Nanobody substitutions against a Flavobacteriales plasmid stabilization protein

The target, a plasmid stabilization protein from Flavobacteriales: MKREVVITPRAKMEVEEIFNYLETKWNNEVKRKFSNKINSTIQLIVENPELFPISSINKKIRKVVISKQTSLFYHYNIKHIVIVSVFDTRQNPNKLKDLK

The starting nanobody, numbered sequentially rather than by an antibody scheme: DVQLVESGGGLVQPGGSLRLSCAASGFTFSDYAMGWFRQAPGKEREFIGAIFPSGGFEFYAVSEWGRFTISRDNSKNTLYLQMNSLRPEDTAVYYCAAGRGGNLTPKRAYDYWGQGTLVTVSS

Predicted structure:
Amino acid sequence: MKREVVITPRAKMEVEEIFNYLETKWNNEVKRKFSNKINSTIQLIVENPELFPISSINKKIRKVVISKQTSLFYHYNIKHIVIVSVFDTRQNPNKLKDLK
Amino acid sequence: DVQLVESGGGLVQPGGSLRLSCAASGFTFSDYAMGWFRQAPGKEREFIGAIFPSGGFEFYAVSEWGRFTISRDNSKNTLYLQMNSLRPEDTAVYYCAAGRGGNLTPKRAYDYWGQGTLVTVSS
């Protein structure tokens, strides 16, 4: 049985902020390419949840680099892949301490 | 009165394409995330994908990645589902839904639902 993908309220807000920035500062093509990268990354996680390394912040949360400036953070259980943050990792790392 | 009305369903041959629309009224469309679900006969309603309120990001159930595209036009209060490379197993009633929750995969995240449009994929 394949796991269900869950996007948390925090991750949703962070993705919206990134896409608003891309639309404002760049264009829809850049936005679309970033969206495709997130979706393809999620597919890889569903196929093998252990593919990406455990983050330094939390032993249960894994980190995957999506672009030079942005990483996706997730955890999983038997039923779910939970996307907890999509975040520019060069920002304040203390923002990552509250991930669940 | 909130209304979500799906249209564009019908009979299509395997390998074909179909574009579904969902017209929304009675709420501020741009404040809501929108989702597509489907229900085949004798099966539970299945999540297809969702699109964020701004239209900046959409995501899909694993099984549908690559064949289906969700889009929205906030100026027309309309949600779309482009379905390509259709197979007989895509035969189902397709539902649109609107929600404000953070987690958009479960049915309980959606406040409003359409009545559905039937898609039949058959040779």

All structures and binding effects described here were computed, and none was measured.

1. P53M, in CDR2, left the score essentially unchanged, so the starting design remained the incumbent. Pro53 had only grazed target Lys12 and Glu16, whereas methionine rested against both and made a backbone hydrogen bond to Glu16. Binder Gly101 gained a backbone hydrogen bond to target Lys12, but binder Leu104 lost contact with that lysine, so the changes may have offset one another.

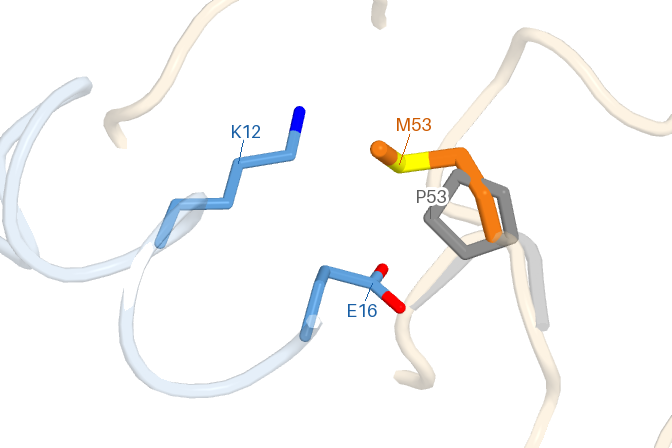
P53M beside target Lys12 and Glu16, with the old side chain in gray, the new one in orange and target residues in blue. Each close-up shows one of several predicted models, with close polar atoms joined by dashes; the discussion ignores those that don't recur across predictions.

2. P106G, in CDR3, was far superior by the score and became the incumbent. Both proline and glycine merely brushed target Glu4. The differences lay elsewhere: binder Phe59 left target Ile7 for Val5, Asn39 and Ile42, while binder Phe57 and Val62 lost touch with target Ser35 and Lys2, respectively. Replacing a rigid proline with flexible glycine plausibly let the nanobody settle differently on the target.

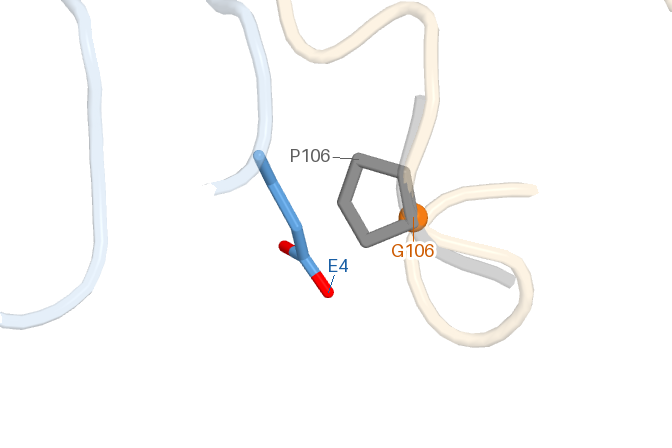
P106G near target Glu4, with the old binder laid onto the new pose.

3. The predicted effect of G102A, also in CDR3, was strongly negative, and glycine stayed. The main-chain hydrogen bond with target Ile7 survived. Binder Phe52 and Phe57 gained contact with target Ile7 and Ser35, respectively, and binder Phe59 lost target Asn39. These shifts do not explain so large a penalty; the loop may need a backbone conformation that is easier for glycine.

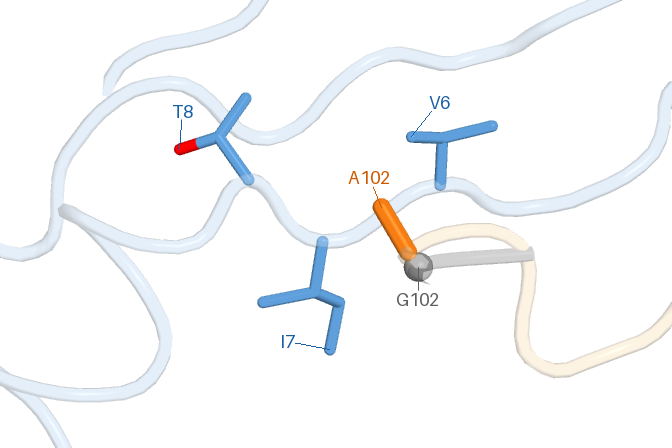
G102A with target Val6, Ile7 and Thr8.

4. A33I+L104I was computed to be favorable, and both substitutions were carried forward. In CDR1, Ala33 had made no consistent contact, but isoleucine reached target Lys12, whose long hydrocarbon stem can accommodate a nonpolar neighbor. In CDR3, Ile104 kept leucine's backbone pairing with target Val5 and its contact with Ile7. Among other shifts, binder Phe52 gained target Ile7. This variant alone could not show which substitution mattered.

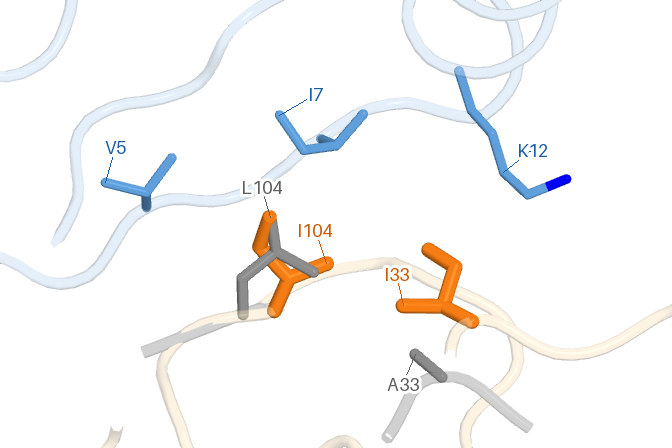
A33I+L104I with target Val5, Ile7 and Lys12.

5. F57L+F59L, both in CDR2, scored level with the incumbent and was not kept. Leu57 covered the same target residues as phenylalanine: Val15, Phe19, Ser35 and Ile38. Leu59 held on to target Ile42 and traded Val5 for Asn39, while nearby backbone hydrogen bonds rearranged. These largely nonpolar patches apparently accepted a sizable aliphatic side chain in place of an aromatic ring.

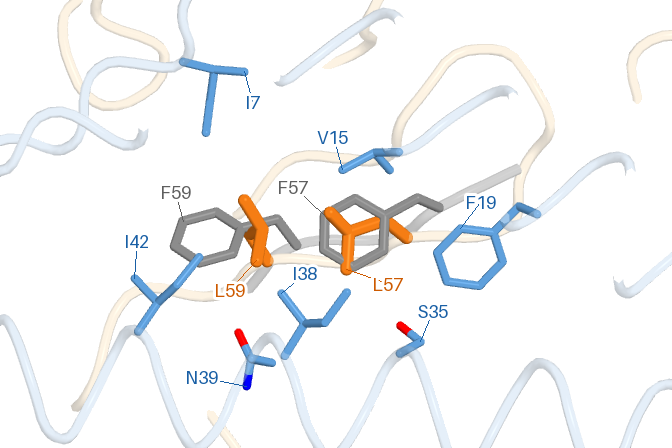
F57L+F59L among target Ile7, Val15, Phe19, Ser35, Ile38, Asn39 and Ile42.

6. P53W was far inferior by the score and was dropped. The incumbent's proline lay against target Lys12, and tryptophan touched Glu16 as well. Elsewhere, some contacts were gained, but binder Asn103 lost target Glu4 and binder Glu58 lost its backbone hydrogen bond to target Ser35. Since methionine had reached Lys12 and Glu16 without penalty, the rigid bulk of the indole may have strained the loop.

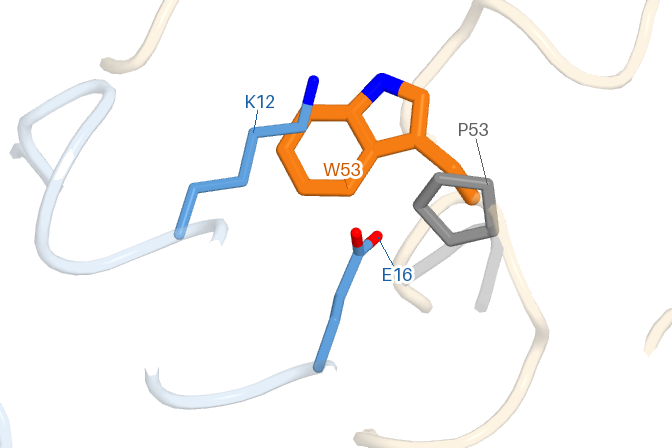
P53W beside target Lys12 and Glu16.

7. For P53E the predicted effect was neutral, and the incumbent stood. Glutamate preserved proline's contact with target Lys12 and added a salt bridge to it, but also sat near the negative charge of target Glu16. Binder Ile33 meanwhile lost its contact with the lysine. Repulsion and lost packing may have cancelled whatever the ion pair offered.

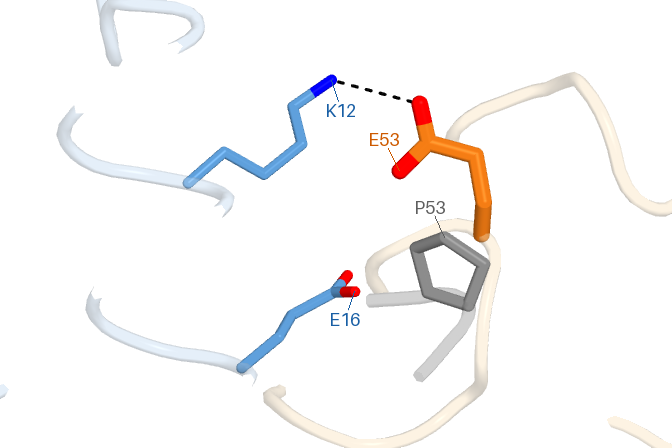
P53E next to target Lys12 and Glu16.

8. P53A made no appreciable difference to the score, so proline was retained. Alanine gave up the contact with target Lys12 and formed a backbone hydrogen bond to target Glu16. With alanine, glutamate and methionine each comparable to proline, this position seemed to tolerate varied chemistry, short of something as bulky as tryptophan.

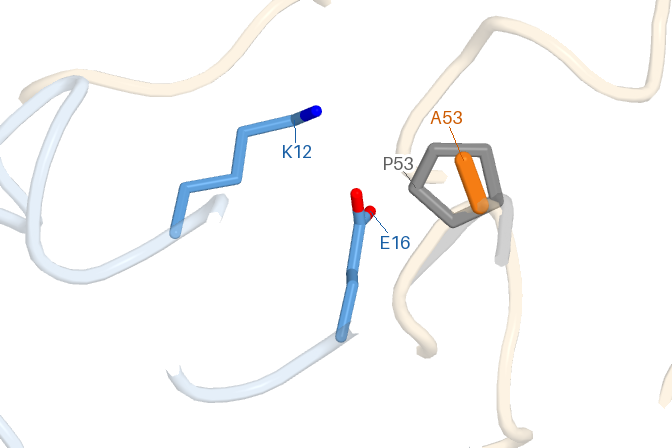
P53A with target Lys12 and Glu16.

9. F59L on its own was computed to be neutral and was not adopted. Phenylalanine had spanned target Val5 and Ile42, whereas leucine reached only Ile42, and binder Glu58 lost its backbone hydrogen bond to target Ser35. As in variant 5, a hydrophobic side chain against target Ile42 appeared to be sufficient here.

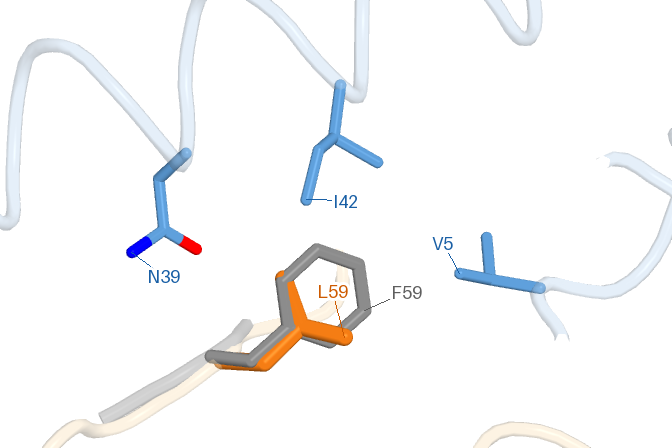
F59L with target Val5, Asn39 and Ile42.

10. G55K+F57L, in CDR2, had a large negative predicted effect and was discarded. The backbone of Gly55 had hydrogen-bonded to target Asn20 and Lys31; lysine exchanged those bonds for packing and a salt bridge with target Glu23. Leu57 again kept phenylalanine's partners. Because F57L had been tolerated in variant 5, suspicion falls on G55K, although it was not tested alone. A surface salt bridge may be poor compensation for the close backbone approach that glycine permits.

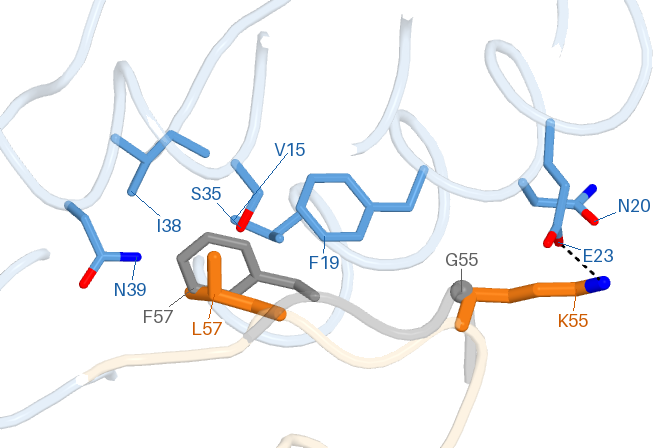
G55K+F57L among target Val15, Phe19, Asn20, Glu23, Ser35, Ile38 and Asn39.

11. By the score, E58A in CDR2 was superior, and it became the incumbent. Glu58 had used its backbone to hydrogen-bond to target Ser35 and Asn39, and alanine kept only the bond to Asn39. Next door, however, binder Phe59 gained contact with target Asn39 and Gln43, and binder Tyr60 gained a backbone hydrogen bond to that glutamine. Removing a charged side chain with no target partner may have helped this stretch lie closer to the helix.

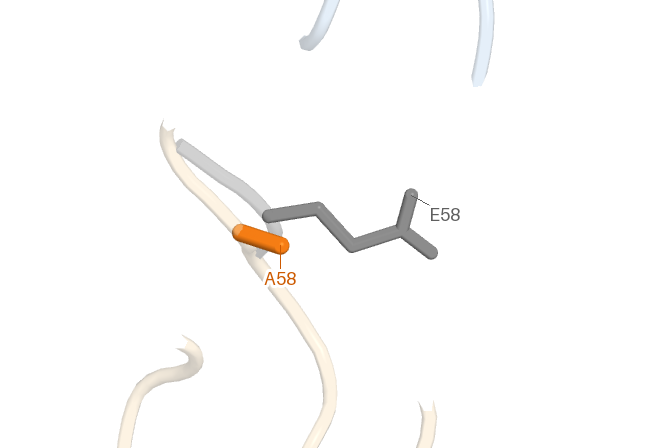
E58A, with no target residue close enough to be drawn.

12. F52L, in CDR2, came out about even with the incumbent and was not kept. Leucine still lay against target Lys12, Val15 and Glu16 but no longer reached Ile7, which binder Ile104 also lost. Binder Ser54 gained packing against target Glu16. Covering the helical patch seemed to matter more than having a ring at this position.

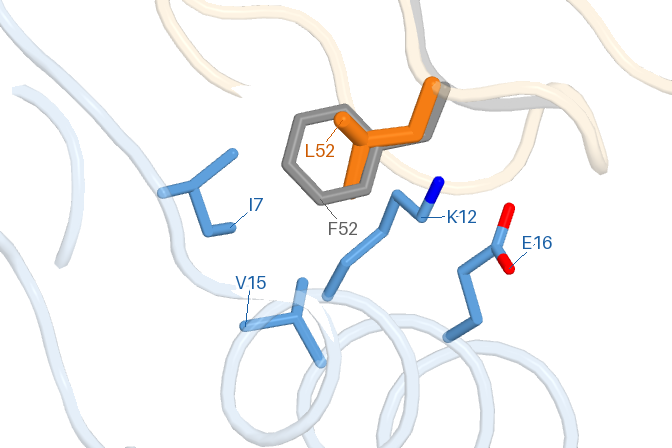
F52L with target Ile7, Lys12, Val15 and Glu16.

13. F57N was computed to be highly unfavorable and was rejected. Phenylalanine had nestled among target Val15, Phe19, Ser35 and Ile38. With asparagine the nanobody could not be placed reliably, so there were no new contacts to interpret. Given that leucine had been accepted in variant 5, the likely problem was putting a small polar amide on a mostly hydrophobic surface.

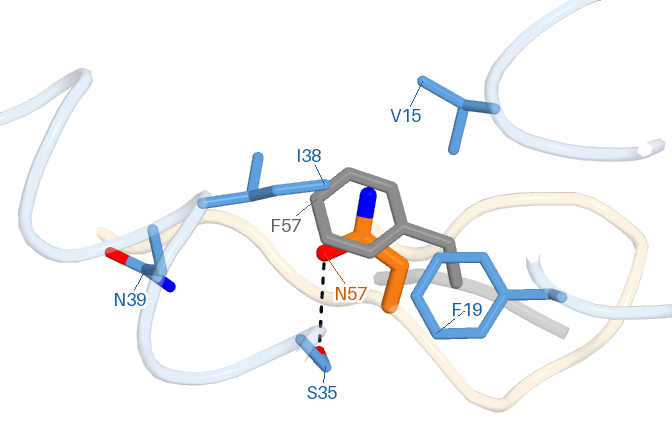
F57N with target Val15, Phe19, Ser35, Ile38 and Asn39.

14. I33E+I104V was inferior by the score, and both isoleucines stayed. Glu33 replaced nonpolar contact with target Lys12 by a salt bridge, and binder Pro53 lost touch with that lysine. Val104 preserved the backbone bond to target Val5 and the contacts with Val5 and Ile7. The substitutions were not separated, but here, as in variant 7, pairing an acid with target Lys12 brought no net predicted gain.

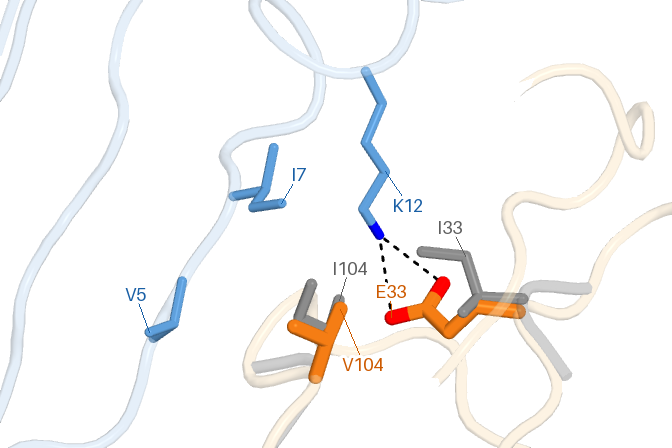
I33E+I104V with target Val5, Ile7 and Lys12.

15. I104L, a return to the starting residue, had a negligible predicted effect, and the incumbent kept Ile104. Leucine maintained the main-chain bond with target Val5 and the contact with Ile7, losing only the packing against Val5. This suggests that A33I supplied most of the gain in variant 4, although the comparison was now made with E58A present.

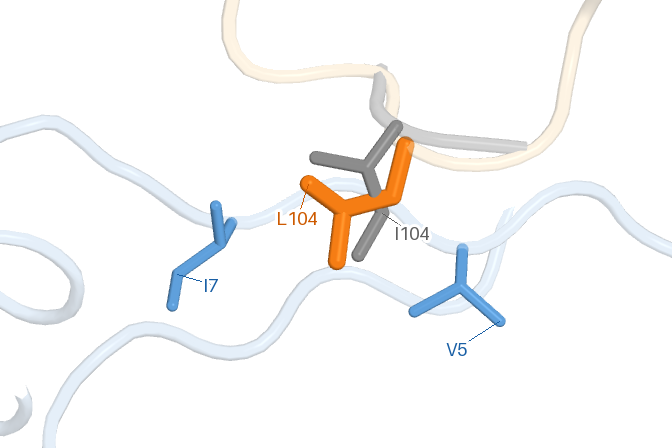
I104L beside target Val5 and Ile7.

16. The predicted effect of F57V+G106K was strongly negative, and neither substitution was kept. No trustworthy model of the complex emerged. Valine may have been too short for the patch that Phe57 covered around target Val15, Phe19 and Ile38. Alternatively, lysine may have removed useful flexibility at binder position 106, where glycine had scarcely met target Glu4. Either or both could have been responsible.

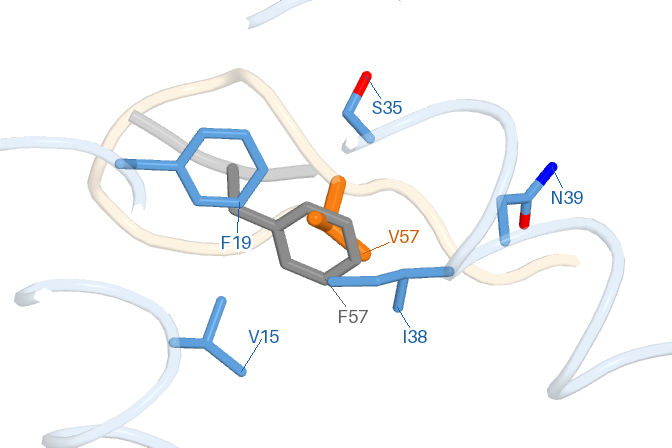
F57V with target Val15, Phe19, Ser35, Ile38 and Asn39.

17. N103M+T105L, in CDR3, was computed to be very unfavorable, leaving the incumbent in place. Asn103 had hydrogen-bonded to target Glu4 and leaned on Val6, while methionine only skimmed target Val6 and Ile7. Thr105 had hydrogen-bonded to the backbone of target Val5; leucine still touched that residue but bonded through its own main chain. Binder Phe59 and Trp65 also lost target Gln43 and Ser40, respectively. Short polar side chains probably suited this strand better, though the penalty cannot be assigned to either substitution.

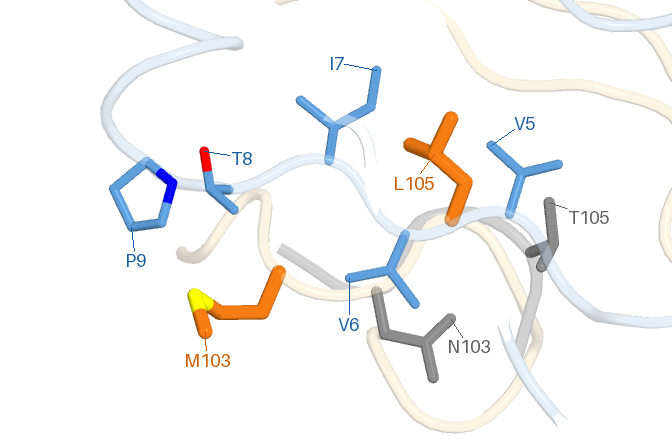
N103M+T105L along target Val5 to Pro9, with the old binder laid onto the new pose.

The best design overall was variant 11, carrying A33I+E58A+L104I+P106G. It was far superior to the start by the score, and its interface was predicted with confidence.

Its sequence: DVQLVESGGGLVQPGGSLRLSCAASGFTFSDYIMGWFRQAPGKEREFIGAIFPSGGFAFYAVSEWGRFTISRDNSKNTLYLQMNSLRPEDTAVYYCAAGRGGNITGKRAYDYWGQGTLVTVSS

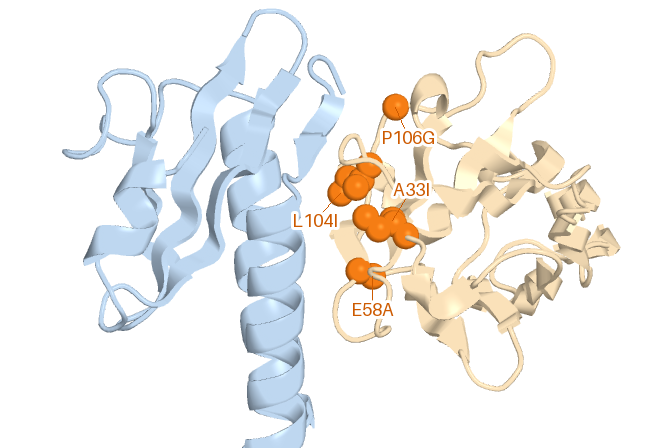
The whole final complex, with the target in pale blue, the binder in pale orange and side chains that differ from the start as orange spheres.

Against this target, the predictions favor a binder that covers the helices with hydrophobic side chains and pairs CDR3 with the strand from target Glu4 to Ile7. On the helices, binder position 57 calls for a large nonpolar residue facing target Val15, Phe19 and Ile38. Binder positions 52 and 59 accept phenylalanine or leucine, near target Val15 and Ile42 respectively. Isoleucine appears to suit binder position 33 against target Lys12, and alanine is preferred to glutamate at 58. Binder Ser54, Tyr60, Val62 and Trp65 also contact the helices but were not varied.

Along the strand, the predictions favor glycine at binder position 102, isoleucine or leucine at 104, the polar pair Asn103 and Thr105, and glycine over proline at 106. They argue against tryptophan at binder position 53, a small polar residue at 57 and, less certainly, replacing Gly55. They also give no support to trading packing or backbone hydrogen bonds for charge pairs, since no variant that added a salt bridge was superior by the score.